The starting design is a 74-residue minibinder against a bacterial DinB-like domain-containing protein. It lays its first two helices and their connecting loop against the target.

Target: MVLTKEELISSLQNEVRILVHLASKVDRNQLDYRPTPKQRSTIELLRYLTIMGPNLIPAIKTGTFDGAAFGASHAAANAMNFDQVVAAIEKQSGDYAQQLGGWSDADFRGEIDMFGRKTSRGAHIVFLVLCGFAAYRTQLFLYLKACGRDELNTMNLWGGVDGPMQG

Starting binder: GYAEILRRVKRAVQAMQFIIYFMEITDEEITKKMIEVLEQAEELEKIVKNNPGVDVEAVRRRLKELIKEFEELL

A model of the two together, with the target as the first chain:
Amino acid sequence: MVLTKEELISSLQNEVRILVHLASKVDRNQLDYRPTPKQRSTIELLRYLTIMGPNLIPAIKTGTFDGAAFGASHAAANAMNFDQVVAAIEKQSGDYAQQLGGWSDADFRGEIDMFGRKTSRGAHIVFLVLCGFAAYRTQLFLYLKACGRDELNTMNLWGGVDGPMQG
Amino acid sequence: GYAEILRRVKRAVQAMQFIIYFMEITDEEITKKMIEVLEQAEELEKIVKNNPGVDVEAVRRRLKELIKEFEELL
């Protein structure tokens, strides 16, 4: 196995930490910004990030995807304000440790067919959840820069901290 | 035959799930309609799985309708 369970959990928790840091840079007057009409706005992106991991991990565990449950999650997320969204994202750090901590090695190595791709549950978590976080925090970072936070840089995007050049 | 149509229904359900979950859909009414089509496709999959004697051509026609309805929302 390329990653231990603990390394995977730590990686997910690090993504959550960085995402919360980037969310702390959002101007609440600019929640409706979007780069194009067909892209999520800042608040829509953050709302989606309250449901991405929490819906995918149970689906990966069982090998089933429930459209009705996803629709309900989507509707609940759309009712959240900014503070509720950030709290829901931050809570996921503990949730991943608790949920995945209970998985056996056989669970992670077991193969399932998700979206027409058959591979291990561990690989699905890496591609769909871990890489998803990395993609979406980059999207949020670019939104922040487009909205006037031009001082944000690699320390924010990859470090989850303010750099030495920032005031 | 039966095995082929079951595979096609499964693939269509998986494609709809992927699109709904990962495409940046900003219109809530379109999202709701896509989920409704997915639910019907999931129900069709259950019917086919539980009924090996199902009318394959009727399933093929229903699947084609669902795929068309879904694609029109994209």

Helix 1 runs from the target's Asp113 across a largely hydrophobic surface that includes Phe115, Phe65 and Leu56. The loop meets the target's Gln39 and Arg40, and helix 2 begins beside its His74 and Asn78. All structures and binding outcomes here come from computation, not measurement. Each mutant is made from, and compared with, the best design so far, which I'll call the template.

Glu42→His, in helix 2, leaves the modelled interaction about as strong as before. The glutamate only grazes the target's Phe65 and Gly67, and histidine finds no lasting partner, so little direct contact is at stake. Glu42 stays.

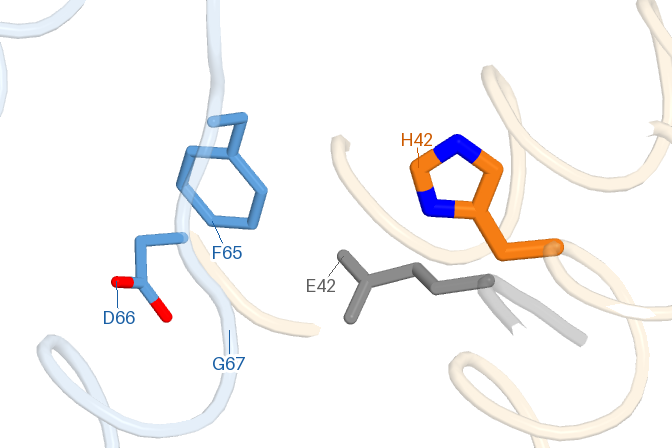
Glu42→His, with the old side chain in gray, the new one in orange, and target Phe65, Asp66 and Gly67 in blue. Here and below, any dashes link polar atoms that lie close in one sampled model; the text goes by what most predictions agree on, which may be fewer bonds.

With Tyr21→Ala in helix 1, the modelled interaction gets much stronger. Tyrosine touches the target's Met52, Asn55, Leu56, Phe65 and Phe70 and hydrogen-bonds to the backbone of its Ile51 and Met52. Alanine retains just the Phe65 contact and a backbone hydrogen bond to target Tyr48, while the binder's neighboring Phe22 now reaches Leu56. The ring probably crowds this spot despite all its contacts, and a methyl group lets the helix settle better. This mutant becomes the template.

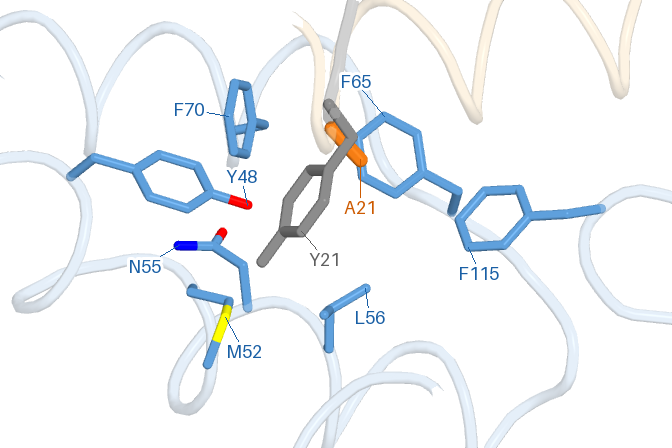
Tyr21→Ala among target Tyr48, Met52, Leu56, Phe65 and Phe70.

Gln17→Ala and Thr31→Leu together strengthen the modelled interaction. In helix 1, alanine rests against the target's Phe65 and Phe115 just as glutamine does. In helix 2, leucine keeps threonine's contact with target His74 and adds Phe70. Both put nonpolar groups beside aromatic rings, which plausibly helps, though their contributions can't be separated. Both are carried forward.

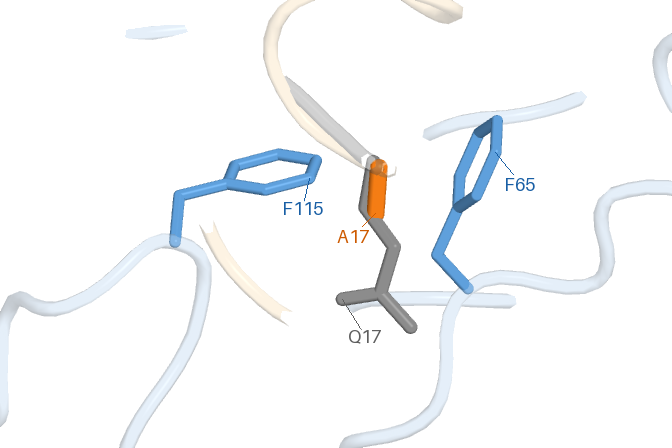
Gln17→Ala beside target Phe65 and Phe115.

Changing the same pair again, Ala17→Met with Leu31→Met, makes the modelled interaction weaker. Met17 touches the same two target phenylalanines as alanine, while Met31 holds on to target His74 but loses Phe70. The flexible methionines may simply fit less well, and either could be responsible. The template keeps Ala17 and Leu31.

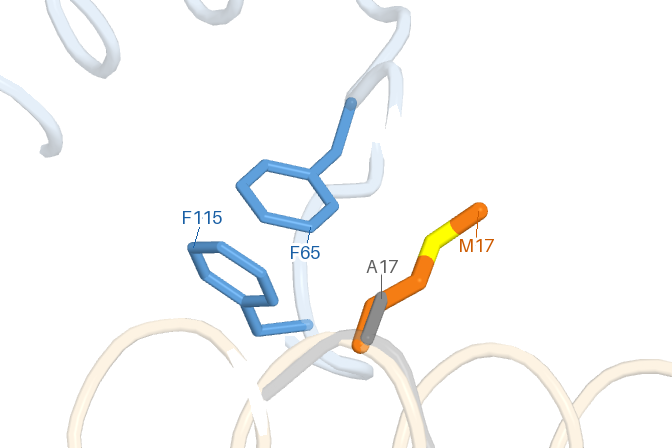
Ala17→Met beside target Phe65 and Phe115.

Ile35→Phe, in helix 2, gives a much weaker modelled interaction. Isoleucine sits on the target's Gly67, whereas the ring lies against its Phe70, Gly71 and His74. Over in helix 1, Ala17 loses target Phe115 and Ile20 loses target Phe65. That suggests the extra bulk on one helix disturbs the seating of the other.

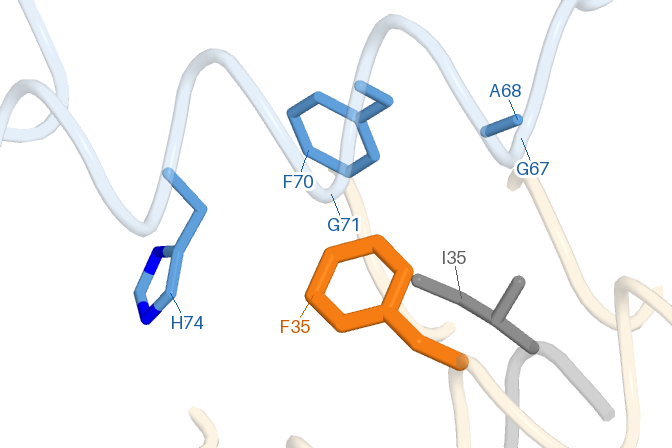
Ile35→Phe near target Gly67, Phe70, Gly71 and His74.

Ala21→Gln weakens the modelled interaction. Glutamine adds a hydrogen bond to the target's Tyr48 and reaches its Leu56 and Phe70, but binder Ile20 comes away from target Phe65. As with tyrosine, a larger residue here touches more and does worse than alanine, which points to limited room. Burying an amide among hydrophobic groups may add to the cost.

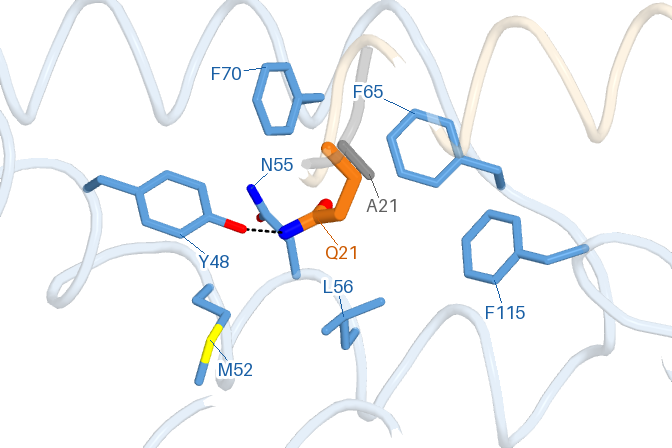
Ala21→Gln among target Tyr48, Leu56, Phe65 and Phe70.

After Glu28→Asp, near the start of helix 2, the modelled interaction is weaker. Both acids hydrogen-bond to the target's His74 and Asn78, but only glutamate also nestles against Asn78. Since the charge is unchanged, the extra methylene seems to matter for reach and fit.

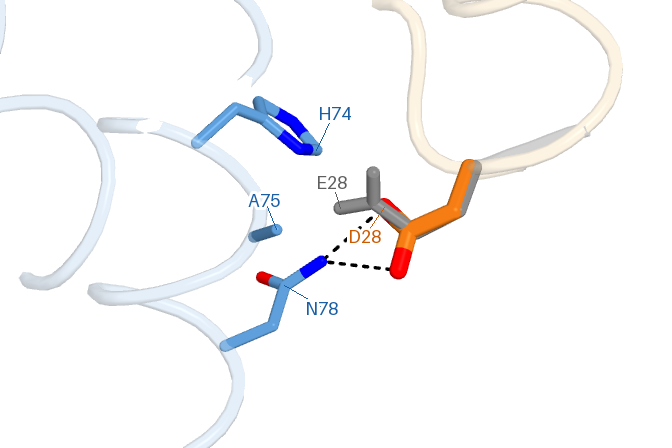
Glu28→Asp with target His74, Ala75 and Asn78.

Leu31→Arg weakens the modelled interaction sharply. Arginine still touches the target's His74 but gives up Phe70. Binder Glu28 also loses its hydrogen bond to His74, and binder Thr26 its contact with target Arg40. A long, charged side chain appears to suit this aromatic patch poorly and to unsettle its neighbors.

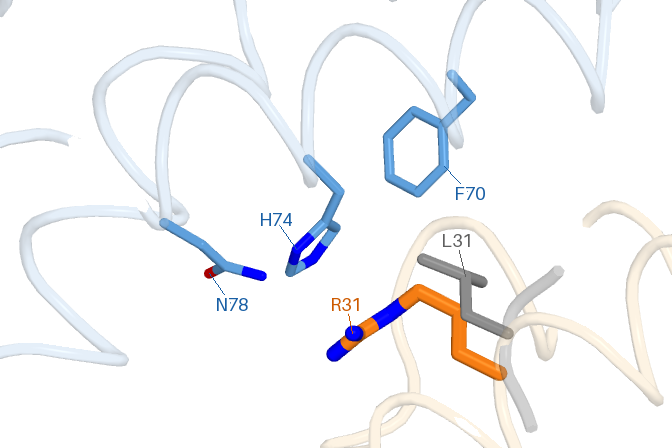
Leu31→Arg with target Phe70, His74 and Asn78.

The next mutant combines Phe22→Val and Glu24→Leu, and its modelled interaction is much weaker. At the end of helix 1, Phe22 presses against the target's Leu56, Phe115 and Leu128, whereas valine only skims the surface. In the loop, Leu24 still lies along target Gln39 and Arg40, but its side chain cannot make glutamate's hydrogen bonds to Gln39, Gln139 and the Arg40 backbone. Hydrophobic and polar contacts vanish together, so this mutant alone can't apportion the loss.

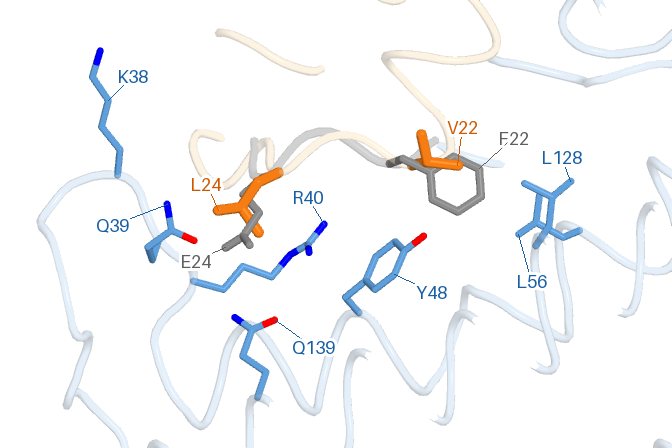
Phe22→Val and Glu24→Leu with target Gln39, Arg40, Leu56, Leu128 and Gln139.

Pairing Lys10→Gly with Glu28→Ser leaves the modelled interaction weaker. Glycine removes the salt bridge from helix 1 to the target's Asp113, and it is also a poor helix former. Serine keeps a hydrogen bond to target Asn78, but loses the packing there and the bond to His74. Either mutation, or both, could account for the result.

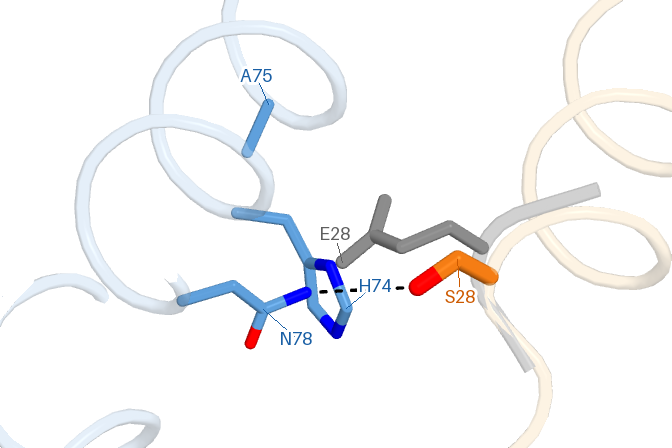
Glu28→Ser with target His74, Ala75 and Asn78.

For Gln14→Tyr, in helix 1, the modelled interaction gets weaker. Like glutamine, tyrosine hydrogen-bonds to the target's Asp113 and touches its Phe115 and Gly116, and it leans on Asp113 as well. The contacts offer no clear reason for the decline.

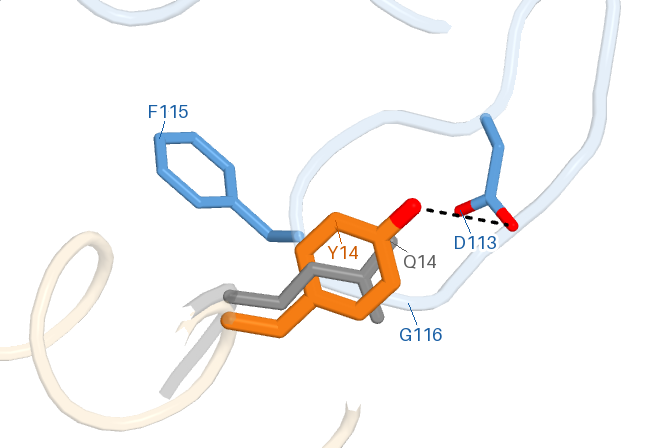
Gln14→Tyr beside target Asp113, Phe115 and Gly116.

Glu42→Asp produces a much weaker modelled interaction. Either acid merely brushes the target's Phe65, so direct contacts don't explain it. Aspartate's low helix propensity might play a part, which would be compatible with histidine being tolerated here, but that is a guess.

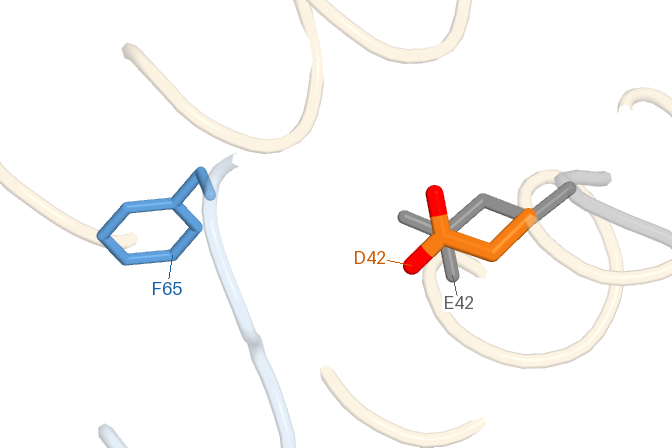
Glu42→Asp near target Phe65.

With Ala17→Trp, the modelled interaction becomes far weaker. The indole keeps alanine's target partners, Phe65 and Phe115, and extends to Leu56. However, the binder's Ile20 and Ala21 both lose touch with Phe65. My reading is that tryptophan acts as a wedge, holding the next turn of the helix off the surface.

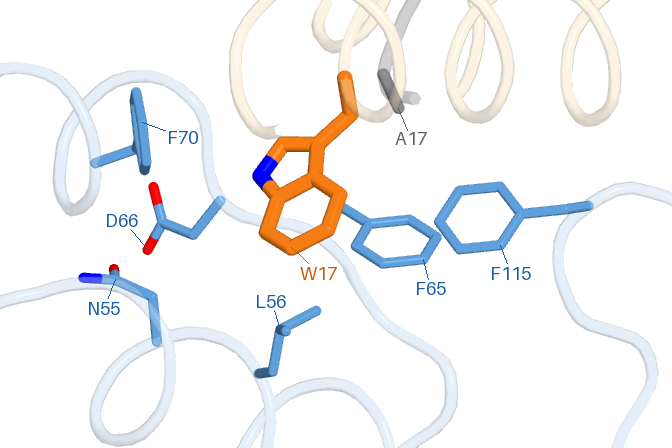
Ala17→Trp among target Leu56, Phe65, Phe70 and Phe115.

Phe22→Val on its own weakens the modelled interaction. Val22 makes a backbone hydrogen bond to the target's Tyr136, but that apparently can't replace the ring's packing against Leu56, Phe115 and Leu128. Binder Leu31 also loses target Phe70. The drop is smaller than when Glu24→Leu accompanies it on the same template, suggesting that Glu24 makes a contribution of its own.

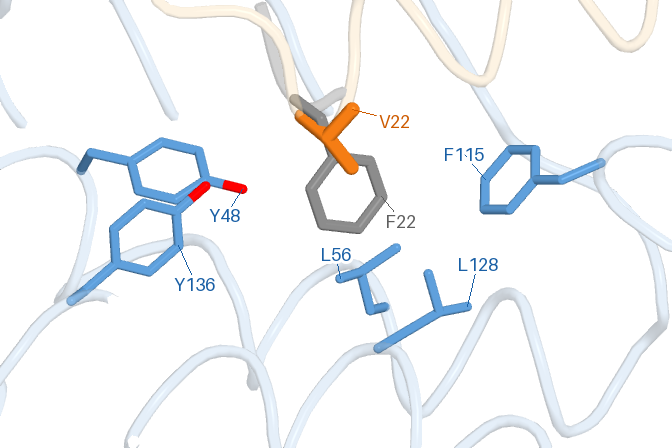
Phe22→Val among target Leu56, Phe115, Leu128 and Tyr136.

At the same position, Phe22→Trp makes the modelled interaction much weaker. Tryptophan retains the target's Leu56 and Leu128 and adds its Met52, Gly132 and Tyr136, while leaving Phe115. With both a smaller and a larger hydrophobic residue faring worse, phenylalanine seems the closest match to the available space.

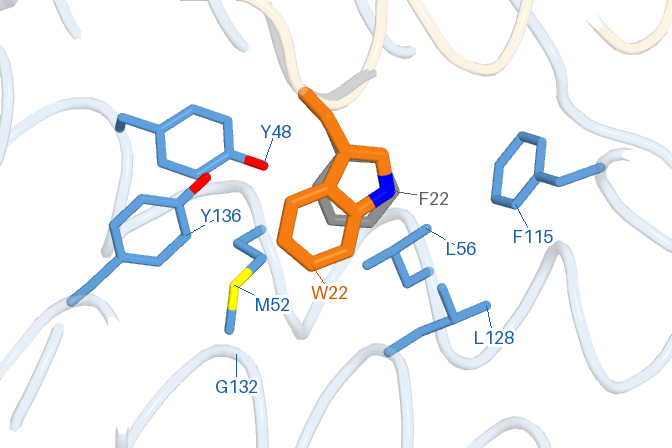
Phe22→Trp among target Met52, Leu56, Phe115, Leu128 and Tyr136.

Met23→Gly, in the loop, makes the modelled interaction stronger. Both residues hydrogen-bond to the target's Arg40 through their backbone, and binder Phe22 actually loses its contact with target Phe115, so the contacts don't account for the gain. Glycine can adopt backbone angles that strain other residues, and it may ease the turn between the helices. The mutation is kept.

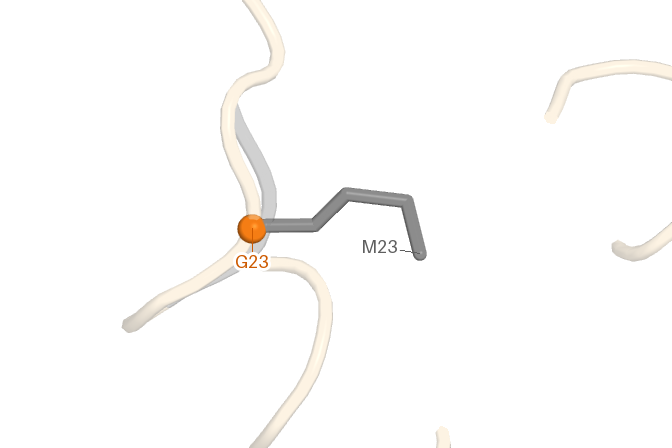
Met23→Gly in the binder, with no target residue close enough to be drawn.

The best design of the series carries Gln17→Ala, Tyr21→Ala, Met23→Gly and Thr31→Leu. Its modelled interaction is much stronger than the starting design's, and its interface is predicted with confidence.

Final binder: GYAEILRRVKRAVQAMAFIIAFGEITDEEILKKMIEVLEQAEELEKIVKNNPGVDVEAVRRRLKELIKEFEELL

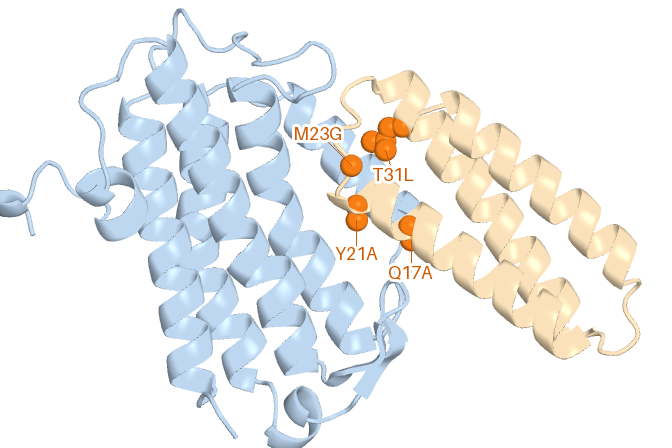
The final complex, with the target in pale blue, the binder in pale orange and the side chains that differ from the start as orange spheres.

Against this target, the predictions favor a first helix with small side chains facing the target's Phe65: alanine at binder position 21 most clearly, and probably at 17 too. Next to them, phenylalanine at 22 suits the target's Leu56 and Leu128 better than valine or tryptophan does. On helix 2 they favor medium-sized aliphatic residues, with Leu31 against target His74 and Ile35 over target Gly67. Leu31's contact with target Phe70 is absent from the final model, so it may not be essential.

Around that core, the predictions favor glycine at binder position 23, Glu24 bonding to the target's Gln39, Arg40 and Gln139, and a full-length Glu28 reaching its His74 and Asn78. The binder's Gln14 and Lys10 engage target Asp113, though Lys10 is never tested alone. The choices predicted to weaken binding include bulky residues at binder positions 17, 21 and 35, tyrosine at 14, arginine at 31, and aspartate at 28 or 42. Be especially wary of enlarging a side chain just to touch more of the target, since on this surface that repeatedly gives a weaker modelled interaction.